# Mutating a minibinder against a ToxN/AbiQ family toxin

The surface this binder covers has two parts: a mostly helical patch, where leucine, valine and tyrosine side chains lie among charged ones, and the target's positively charged N-terminal stretch. The target is a ToxN/AbiQ family toxin from a type III toxin-antitoxin system of Megamonas, and the sequence here may be just one domain of it. The 73-residue minibinder meets it with two helices.

Target sequence: MNKLRLYEINQDYLNYLHAIDNKVSLEHKQANKRKFVGIVLEINDIKYFAPLSSPKEKHKRLKENIDIYKIKNGELGVINFNNMIPVNDRLFTMVDLSKIKQVSYRYLMLEQLRIFNDDYEKITKKAKKIYSLRYKSYFNISIKNRCCD

Starting binder: MDLSKYTLKQLAAMKKKAERDYSRVRKRIKRLKAAGGSPKTMEQLVNAYVRLENLIDDIFDILQEEKKKRAQQ

Folding the sequences together gives this model.
């Protein structure tokens, strides 16, 4: 019995990761903070989060593959596992939906949560596969160096 | 709401009830959107939806934490 939630991640940490590996997605400072879906994977007490993209018309045309989960066939956005990141407990904050001012955005996020939690197993399988194929050695080294600081 | 005063059995029953209410509120929101209903009523329903999501999540966390403690014994 497990559950995915929406998170914001410390901006300084995102900037640090981006400087080391430019494939780490950053939210541009002119817009809303990037939301992440988590916890999609936990290995050796390290928690992993996948960025959530806002709904765009191009998402409907995307072909779902190993890297991407389409929320309601892309109508409500996508989760990008290619840009998944490890985050320690002090660097993430759960999104409080009651503080979202616009009613339409609150409803969008509630529907996103419901839909991707109906697919919890598929989402966590994607996270595990991407970790094994692309991220294992690189992120272990980066996390070890950061946590020992 | 202060969840610490309830037993685990009570919390499980409360979660089941909250899940039923969650489904009903979601259906009411969908009907109101289709009918073009008042923004005030829409906001009240979305607020109820958020409260139910938070209650379900809070109870889930308590039940999962207790499950983890017992598995470690």
């Amino acid at each position: 019995m497990n559950k995915l939630r929406l998170y914001e991640i410390n901006q300084d940490y995102l900037n640090y990761l981006h400087a080391i590996d430019n494939k780490v997605s950053l939210e541009h400072k002119q817009a809303n903070k990037r939301k992440f879906v988590g916890i999609v994977l936990e290995i050796n007490d390290i928690k992993y989060f996948a960025p959530l993209s806002s709904p765009k018309e191009k998402h409907k045309r995307l072909k779902e593959n190993i890297d991407i989960y389409k929320i309601k066939n892309g109508e409500l956005g996508v989760i990008n596992f290619n840009n998944m990141i490890p985050v320690n407990d002090r660097l993430f904050t759960m999104v409080d939906l009651s503080k979202i001012k616009q009613v339409s955005y609150r409803y969008l996020m509630l529907e996103q949560l419901r839909i991707f939690n109906d697919d919890y197993e598929k989402i966590t399988k994607k996270a595990k596969k991407i970790y094994s194929l692309r991220y294992k050695s690189y992120f272990n080294i980066s996390i070890k160096n950061r946590c020992c600081d | 709401m202060d969840l610490s005063k309830y037993t685990l059995k009570q919390l499980a029953a409360m979660k089941k009830k909250a899940e039923r209410d969650y489904s009903r509120v979601r259906k009411r929101i969908k009907r109101l959107k289709a009918a073009g209903g008042s923004p005030k009523t829409m906001e009240q329903l979305v607020n109820a939806y958020v409260r139910l999501e938070n209650l379900i999540d809070d109870i889930f966390d308590i039940l999962q934490e207790e499950k983890k403690k017992r598995a470690q014994q």

All structures and outcomes here are computed, not measured, with each effect judged by comparing predicted interfaces. Every design is made from the current lead, which at first is the starting binder.

1. D61E lengthens Asp61, a residue on the binder's second helix that forms a salt bridge with target Arg5. When modeled, it appears to impair binding. No reliable bound arrangement emerges. Since the charge is preserved, the shorter reach of aspartate may be what suits this spot.

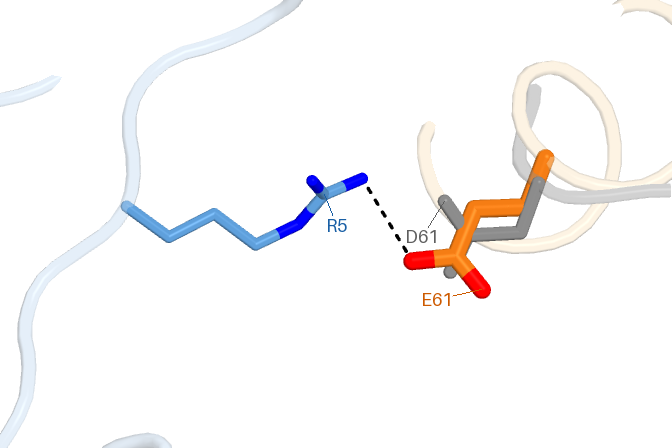
D61E beside target Arg5, with the old side chain in gray, the new one in orange and the target residue in blue. In every panel, a dashed line is a polar contact in that particular model; the description keeps to bonds found in a majority of the models.

2. F60Y adds a hydroxyl to binder Phe60, which rests against target Met1, Asn2 and Lys3. Set against the current lead, its predicted binding is inferior. The tyrosine still touches Met1 and Asn2 and hydrogen-bonds to their backbone, but loses the contact with Lys3. The new bonds may not repay that loss and the cost of taking a hydroxyl out of water.

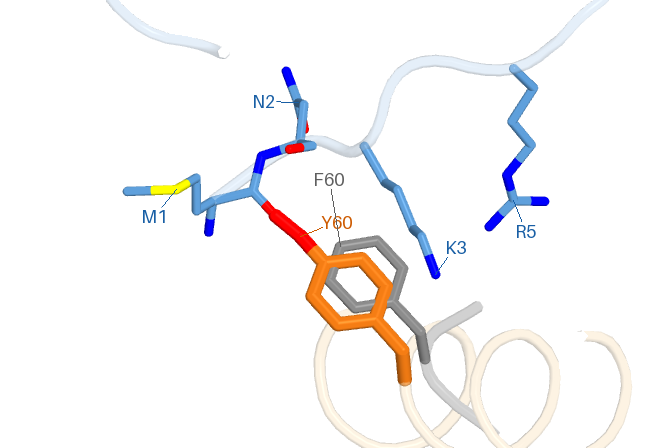
F60Y with target Met1, Asn2, Lys3 and Arg5.

3. V50Y puts an aromatic ring in place of binder Val50, which sits on the second helix among target Leu97, Ser98, Arg106 and Leu110. If this mutation is made, binding is expected to be poorer. The binder cannot be placed with confidence, plausibly because tyrosine is too large for such an enclosed site.

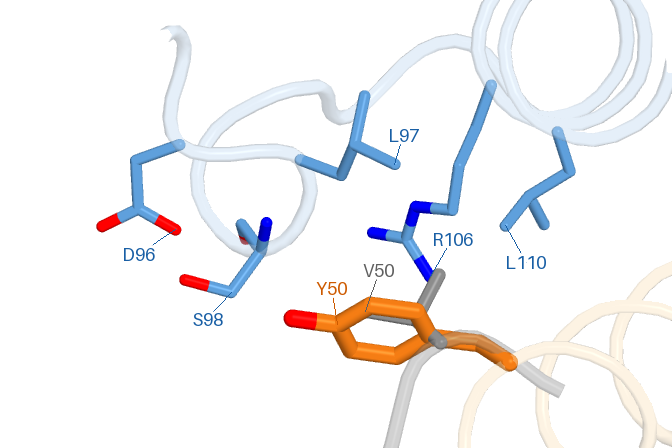
V50Y among target Asp96, Leu97, Ser98, Arg106 and Leu110.

4. I29L moves the branch point of Ile29, which leans on target Tyr107 from the binder's first helix. The prediction: a far worse binder. The complex becomes uncertain, and the contacts do not explain why so modest a change costs so much.

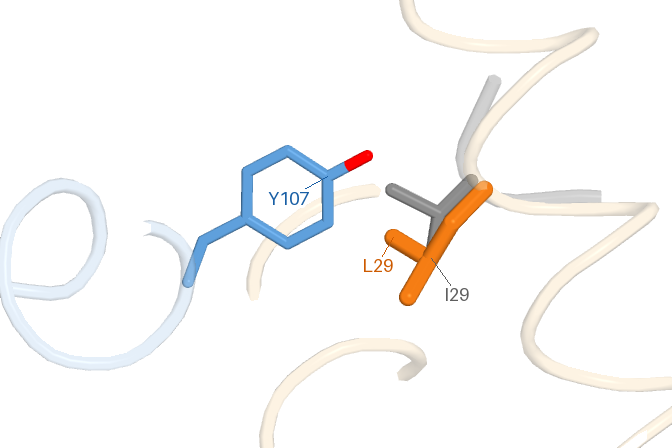
I29L next to target Tyr107.

5. R26K+K30S alters two residues on the binder's first helix: Arg26, which lies against target Arg114 despite their like charges, and Lys30, which grazes target Tyr107. The modeled pair appears to impair binding severely, leaving no dependable interface. Lysine may be a poor substitute for arginine's flat guanidinium group, but the two mutations cannot be separated here.

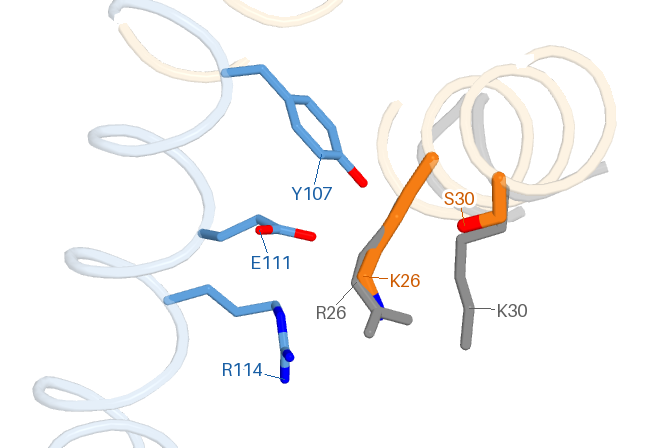
R26K+K30S with target Tyr107, Glu111 and Arg114.

6. R26Q+K33Q neutralizes binder Arg26, beside target Arg114, and binder Lys33, which lies along target Tyr107. Compared with the current lead, its computed binding is far inferior, and its placement is unclear. Any relief of charge repulsion near Arg114 seems to be outweighed by what is lost.

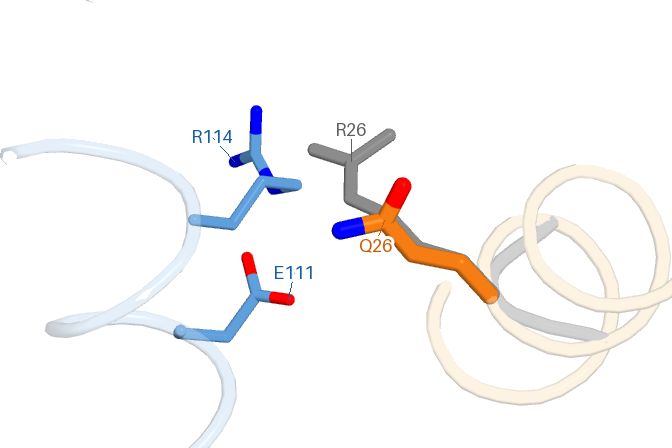
R26Q laid onto the earlier design's pose, near target Glu111 and Arg114.

7. V46L enlarges Val46, which sits on the binder's second helix against target Val103, Arg106 and Tyr107. With this change, binding is predicted to be much poorer. There is no trustworthy complex to inspect, but the space between those three residues may fit only a compact side chain.

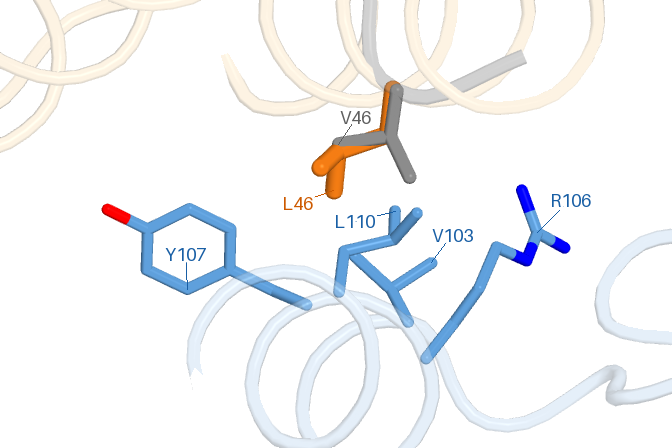
V46L among target Val103, Arg106, Tyr107 and Leu110.

8. K33Q, on its own, replaces the binder lysine that lies along target Tyr107. The computed result: essentially no change in binding, so the current lead stays. Glutamine only brushes Tyr107, suggesting that this contact is dispensable. That points to R26Q, alone or in combination, as the trouble in design 6.

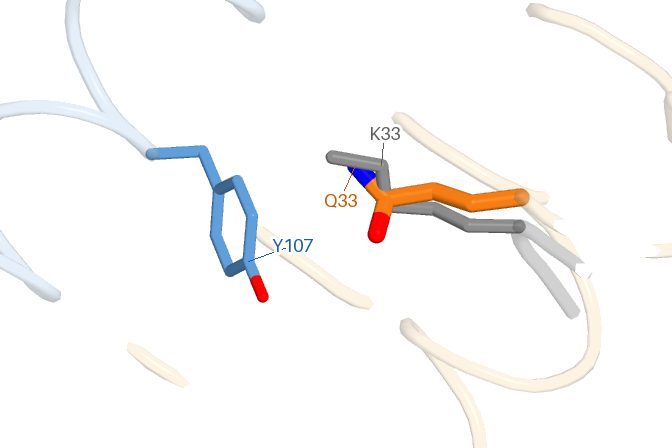
K33Q next to target Tyr107.

9. R26F+I29L swaps the binder arginine beside target Arg114 for an aromatic ring and changes the isoleucine on target Tyr107. In the model, this appears to damage binding badly, and no clear docking is found. I29L alone already carries a large penalty, so little can be inferred about the phenylalanine.

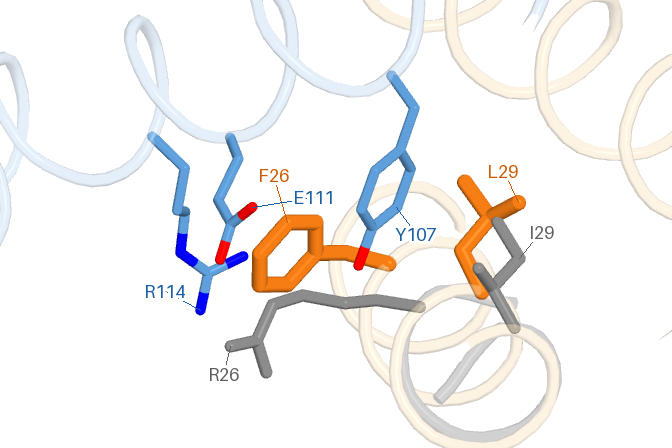
R26F+I29L with target Tyr107, Glu111 and Arg114.

10. E43V+E53I makes two glutamates on the binder's second helix hydrophobic. Glu43 touches target Val103 and forms a salt bridge with target Arg106, while Glu53 meets target Leu110. Against the current lead, predicted binding is far inferior, with no settled arrangement. Removing two negative charges that face a positive surface may be the cause, though neither mutation is tested alone.

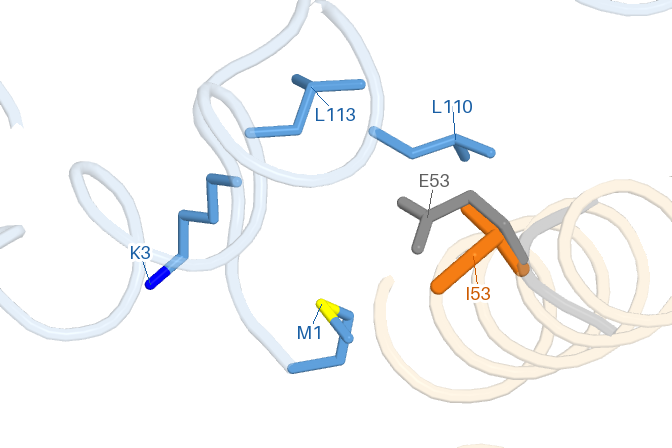
E53I with target Met1, Lys3, Leu110 and Leu113.

11. Y49L+V50Y changes binder Tyr49, which contacts target Tyr107 and Leu110 and hydrogen-bonds to target Glu111, along with its enclosed neighbor Val50. If both are made, binding is expected to be poorer. The binder's position is again doubtful. V50Y could account for this by itself, leaving the leucine's effect unknown.

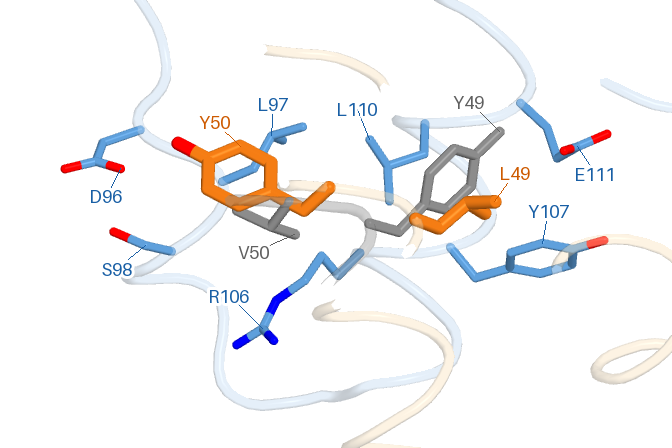
Y49L+V50Y with target Leu97, Ser98, Arg106, Tyr107, Leu110 and Glu111.

12. N47D gives a negative charge to binder Asn47, a second-helix residue that hydrogen-bonds to target Arg106. The prediction: a better binder, which becomes the current lead. Asp47 forms a salt bridge with Arg106, probably adding attraction with almost no change in shape. Elsewhere, binder Gln64 loses its hydrogen bond to the backbone of target Met1.

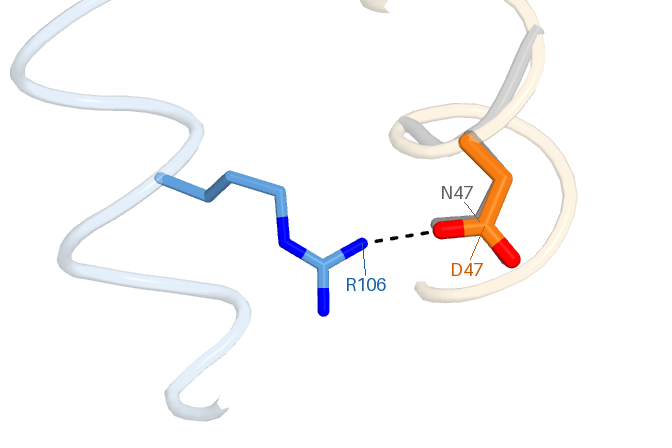
N47D next to target Arg106.

13. R26Q+Q64Y replaces binder Arg26, against target Arg114, and binder Gln64, which now hydrogen-bonds to target Asn2. Modeled together, they appear to weaken binding greatly, and no convincing complex forms. This fits the earlier suspicion about R26Q, although the tyrosine may contribute.

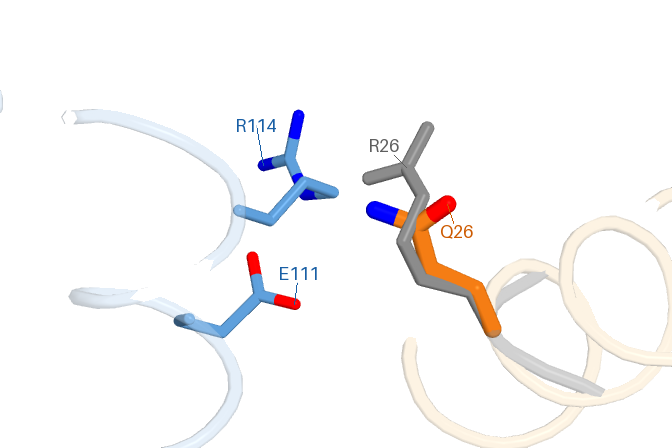
R26Q superimposed on the earlier design's pose, with target Glu111 and Arg114.

14. E43K+V46Y reverses the charge of binder Glu43, which touches target Val103, and enlarges binder Val46, between target Val103, Arg106 and Tyr107. Beside the current lead, its computed binding is far inferior, and the binding geometry is unresolved. Repulsion from Arg106 and crowding by the ring are both plausible causes.

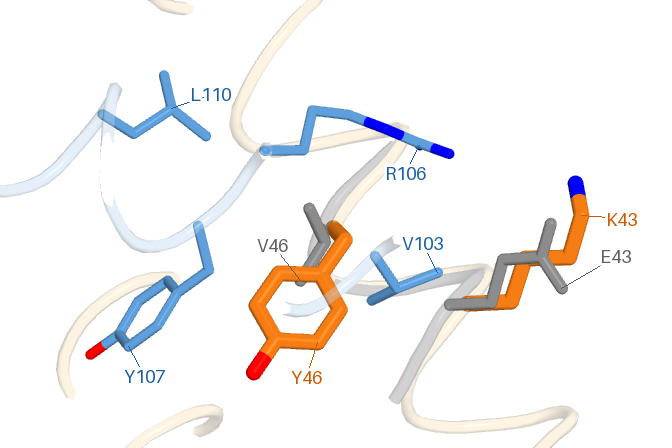
E43K+V46Y laid onto the earlier design's pose, with target Val103, Arg106, Tyr107 and Leu110.

15. Y49M trades binder Tyr49, with its contacts to target Tyr107 and Leu110 and its hydrogen bond to target Glu111, for a flexible nonpolar chain. With this mutation, binding is predicted to be better, and it is carried forward with N47D. Met49 keeps both hydrophobic contacts, while binder Arg26 now meets Glu111 in a salt bridge, perhaps because the ring no longer stands in the way. Target Arg106 regains its salt bridge with binder Glu43 but loses contact with binder Val46 and Val50.

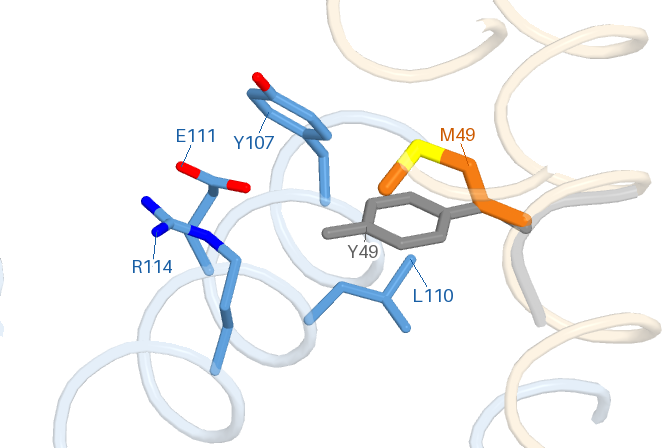
Y49M with target Tyr107, Leu110, Glu111 and Arg114.

16. V50T exchanges a methyl for a hydroxyl on binder Val50, which now rests on target Leu97 and Ser98. As modeled, it appears to enhance binding, and it joins the current lead. Thr50 keeps those contacts and also touches and hydrogen-bonds to target Arg106. That arginine returns to binder Val46 and gives up its salt bridge with binder Glu43. Threonine probably works because it offers a polar partner while staying the size of valine.

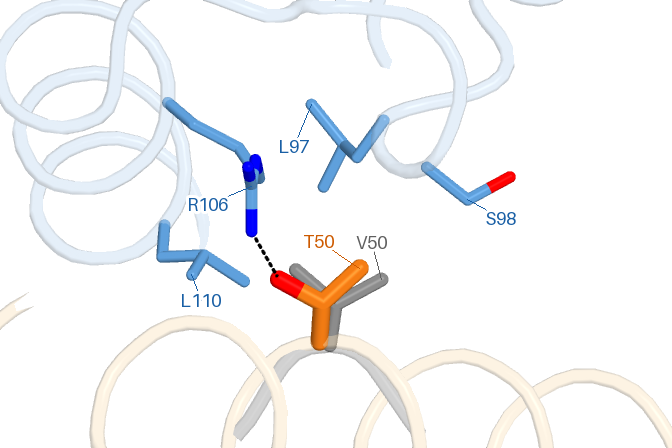
V50T among target Leu97, Ser98, Arg106 and Leu110.

17. Y22Q+I29W changes two residues on the binder's first helix: Tyr22, which skims target Leu110 and Arg114, and Ile29, on target Tyr107. Its predicted binding is about level with that of the current lead, which is retained. Trp29 still lies on Tyr107, and Gln22 just reaches Leu110. Binder Asp57 and Phe60 gain contacts with target Arg5, but binder Met49 loses Leu110 and binder Lys30 nears the like charge of target Arg114. These shifts may cancel out. Since tryptophan is tolerated here, bulk seems an unlikely explanation for the I29L result.

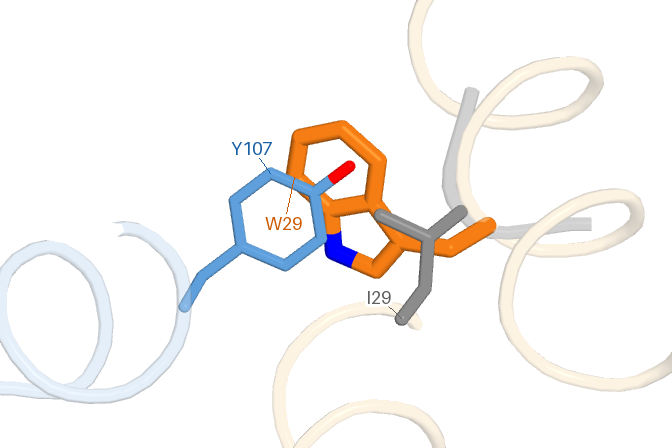
I29W next to target Tyr107.

18. S23A removes the hydroxyl of Ser23, a residue on the binder's first helix with no consistent target contact. If it is made, binding is expected to be comparable, and the mutation is not kept. Alanine makes no lasting contact either, which probably explains the result.

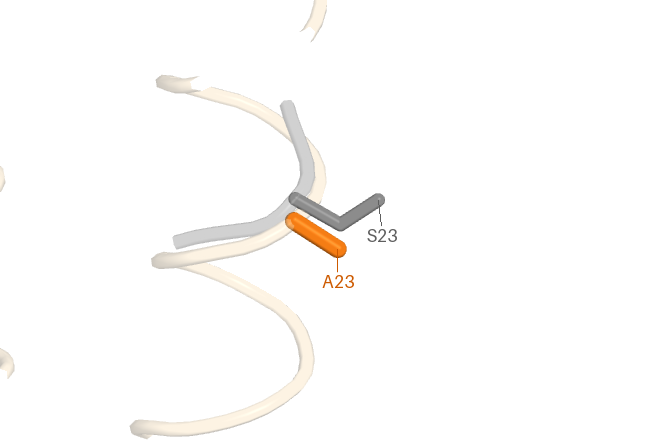
S23A, with no target residue close enough to be drawn.

19. E53H+N54M replaces neighbors on the binder's second helix: Glu53, against target Leu110, and Asn54, in faint contact with target Asp96 and Ser98. The computed result: a better binder, and the new current lead. His53 spans target Leu97, Leu110 and Leu113, and Met54 settles on Ser98 as binder Thr50 leaves it. Binder Asp57 also gains a salt bridge with target Arg5. Fuller coverage of the leucine patch is a likely reason, but the credit belongs to the pair.

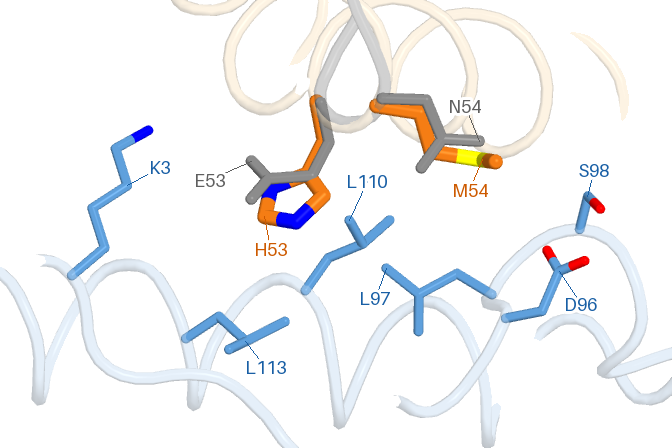
E53H+N54M with target Lys3, Asp96, Leu97, Ser98, Leu110 and Leu113.

The best design overall is design 19, which carries N47D+Y49M+V50T+E53H+N54M. It is predicted to bind far better than the starting binder, and its interface is modeled with confidence.

Final binder: MDLSKYTLKQLAAMKKKAERDYSRVRKRIKRLKAAGGSPKTMEQLVDAMTRLHMLIDDIFDILQEEKKKRAQQ

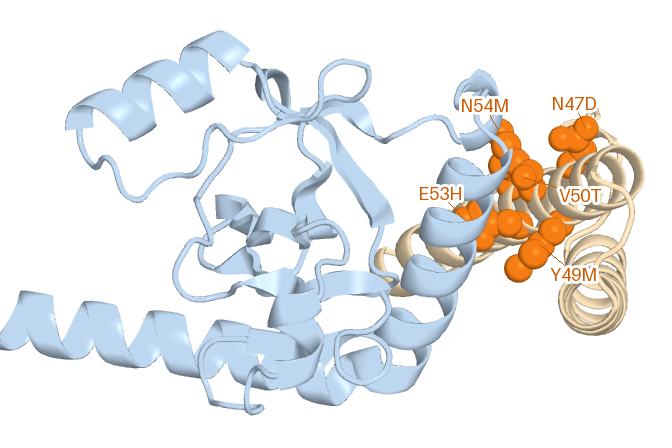
The whole final complex, with the target in pale blue, the binder in pale orange and the side chains that differ from the start as orange spheres.

Against this target, the predictions favor a second helix that fits closely around target Arg106 and the nearby leucines. On the binder, that means an aspartate at 47 for the salt bridge, a compact valine at 46 and a small hydrogen-bonding threonine at 50. A flexible methionine at 49 covers target Tyr107 and Leu110, and histidine at 53 with methionine at 54 extends the coverage across the leucines and target Ser98.

Toward the target's N-terminus, the favored binder keeps Asp57 and Asp61 opposite the positive charges, with phenylalanine at 60. On its first helix it keeps Arg26 by target Glu111 and Arg114, and Ile29 on target Tyr107, while binder positions 23 and 33 seem more forgiving. The predictions argue against larger side chains at 46 and 50 and, on the evidence of paired mutations, against replacing Arg26 or making both 43 and 53 hydrophobic. They also disfavor I29L, F60Y and D61E, however conservative those swaps look.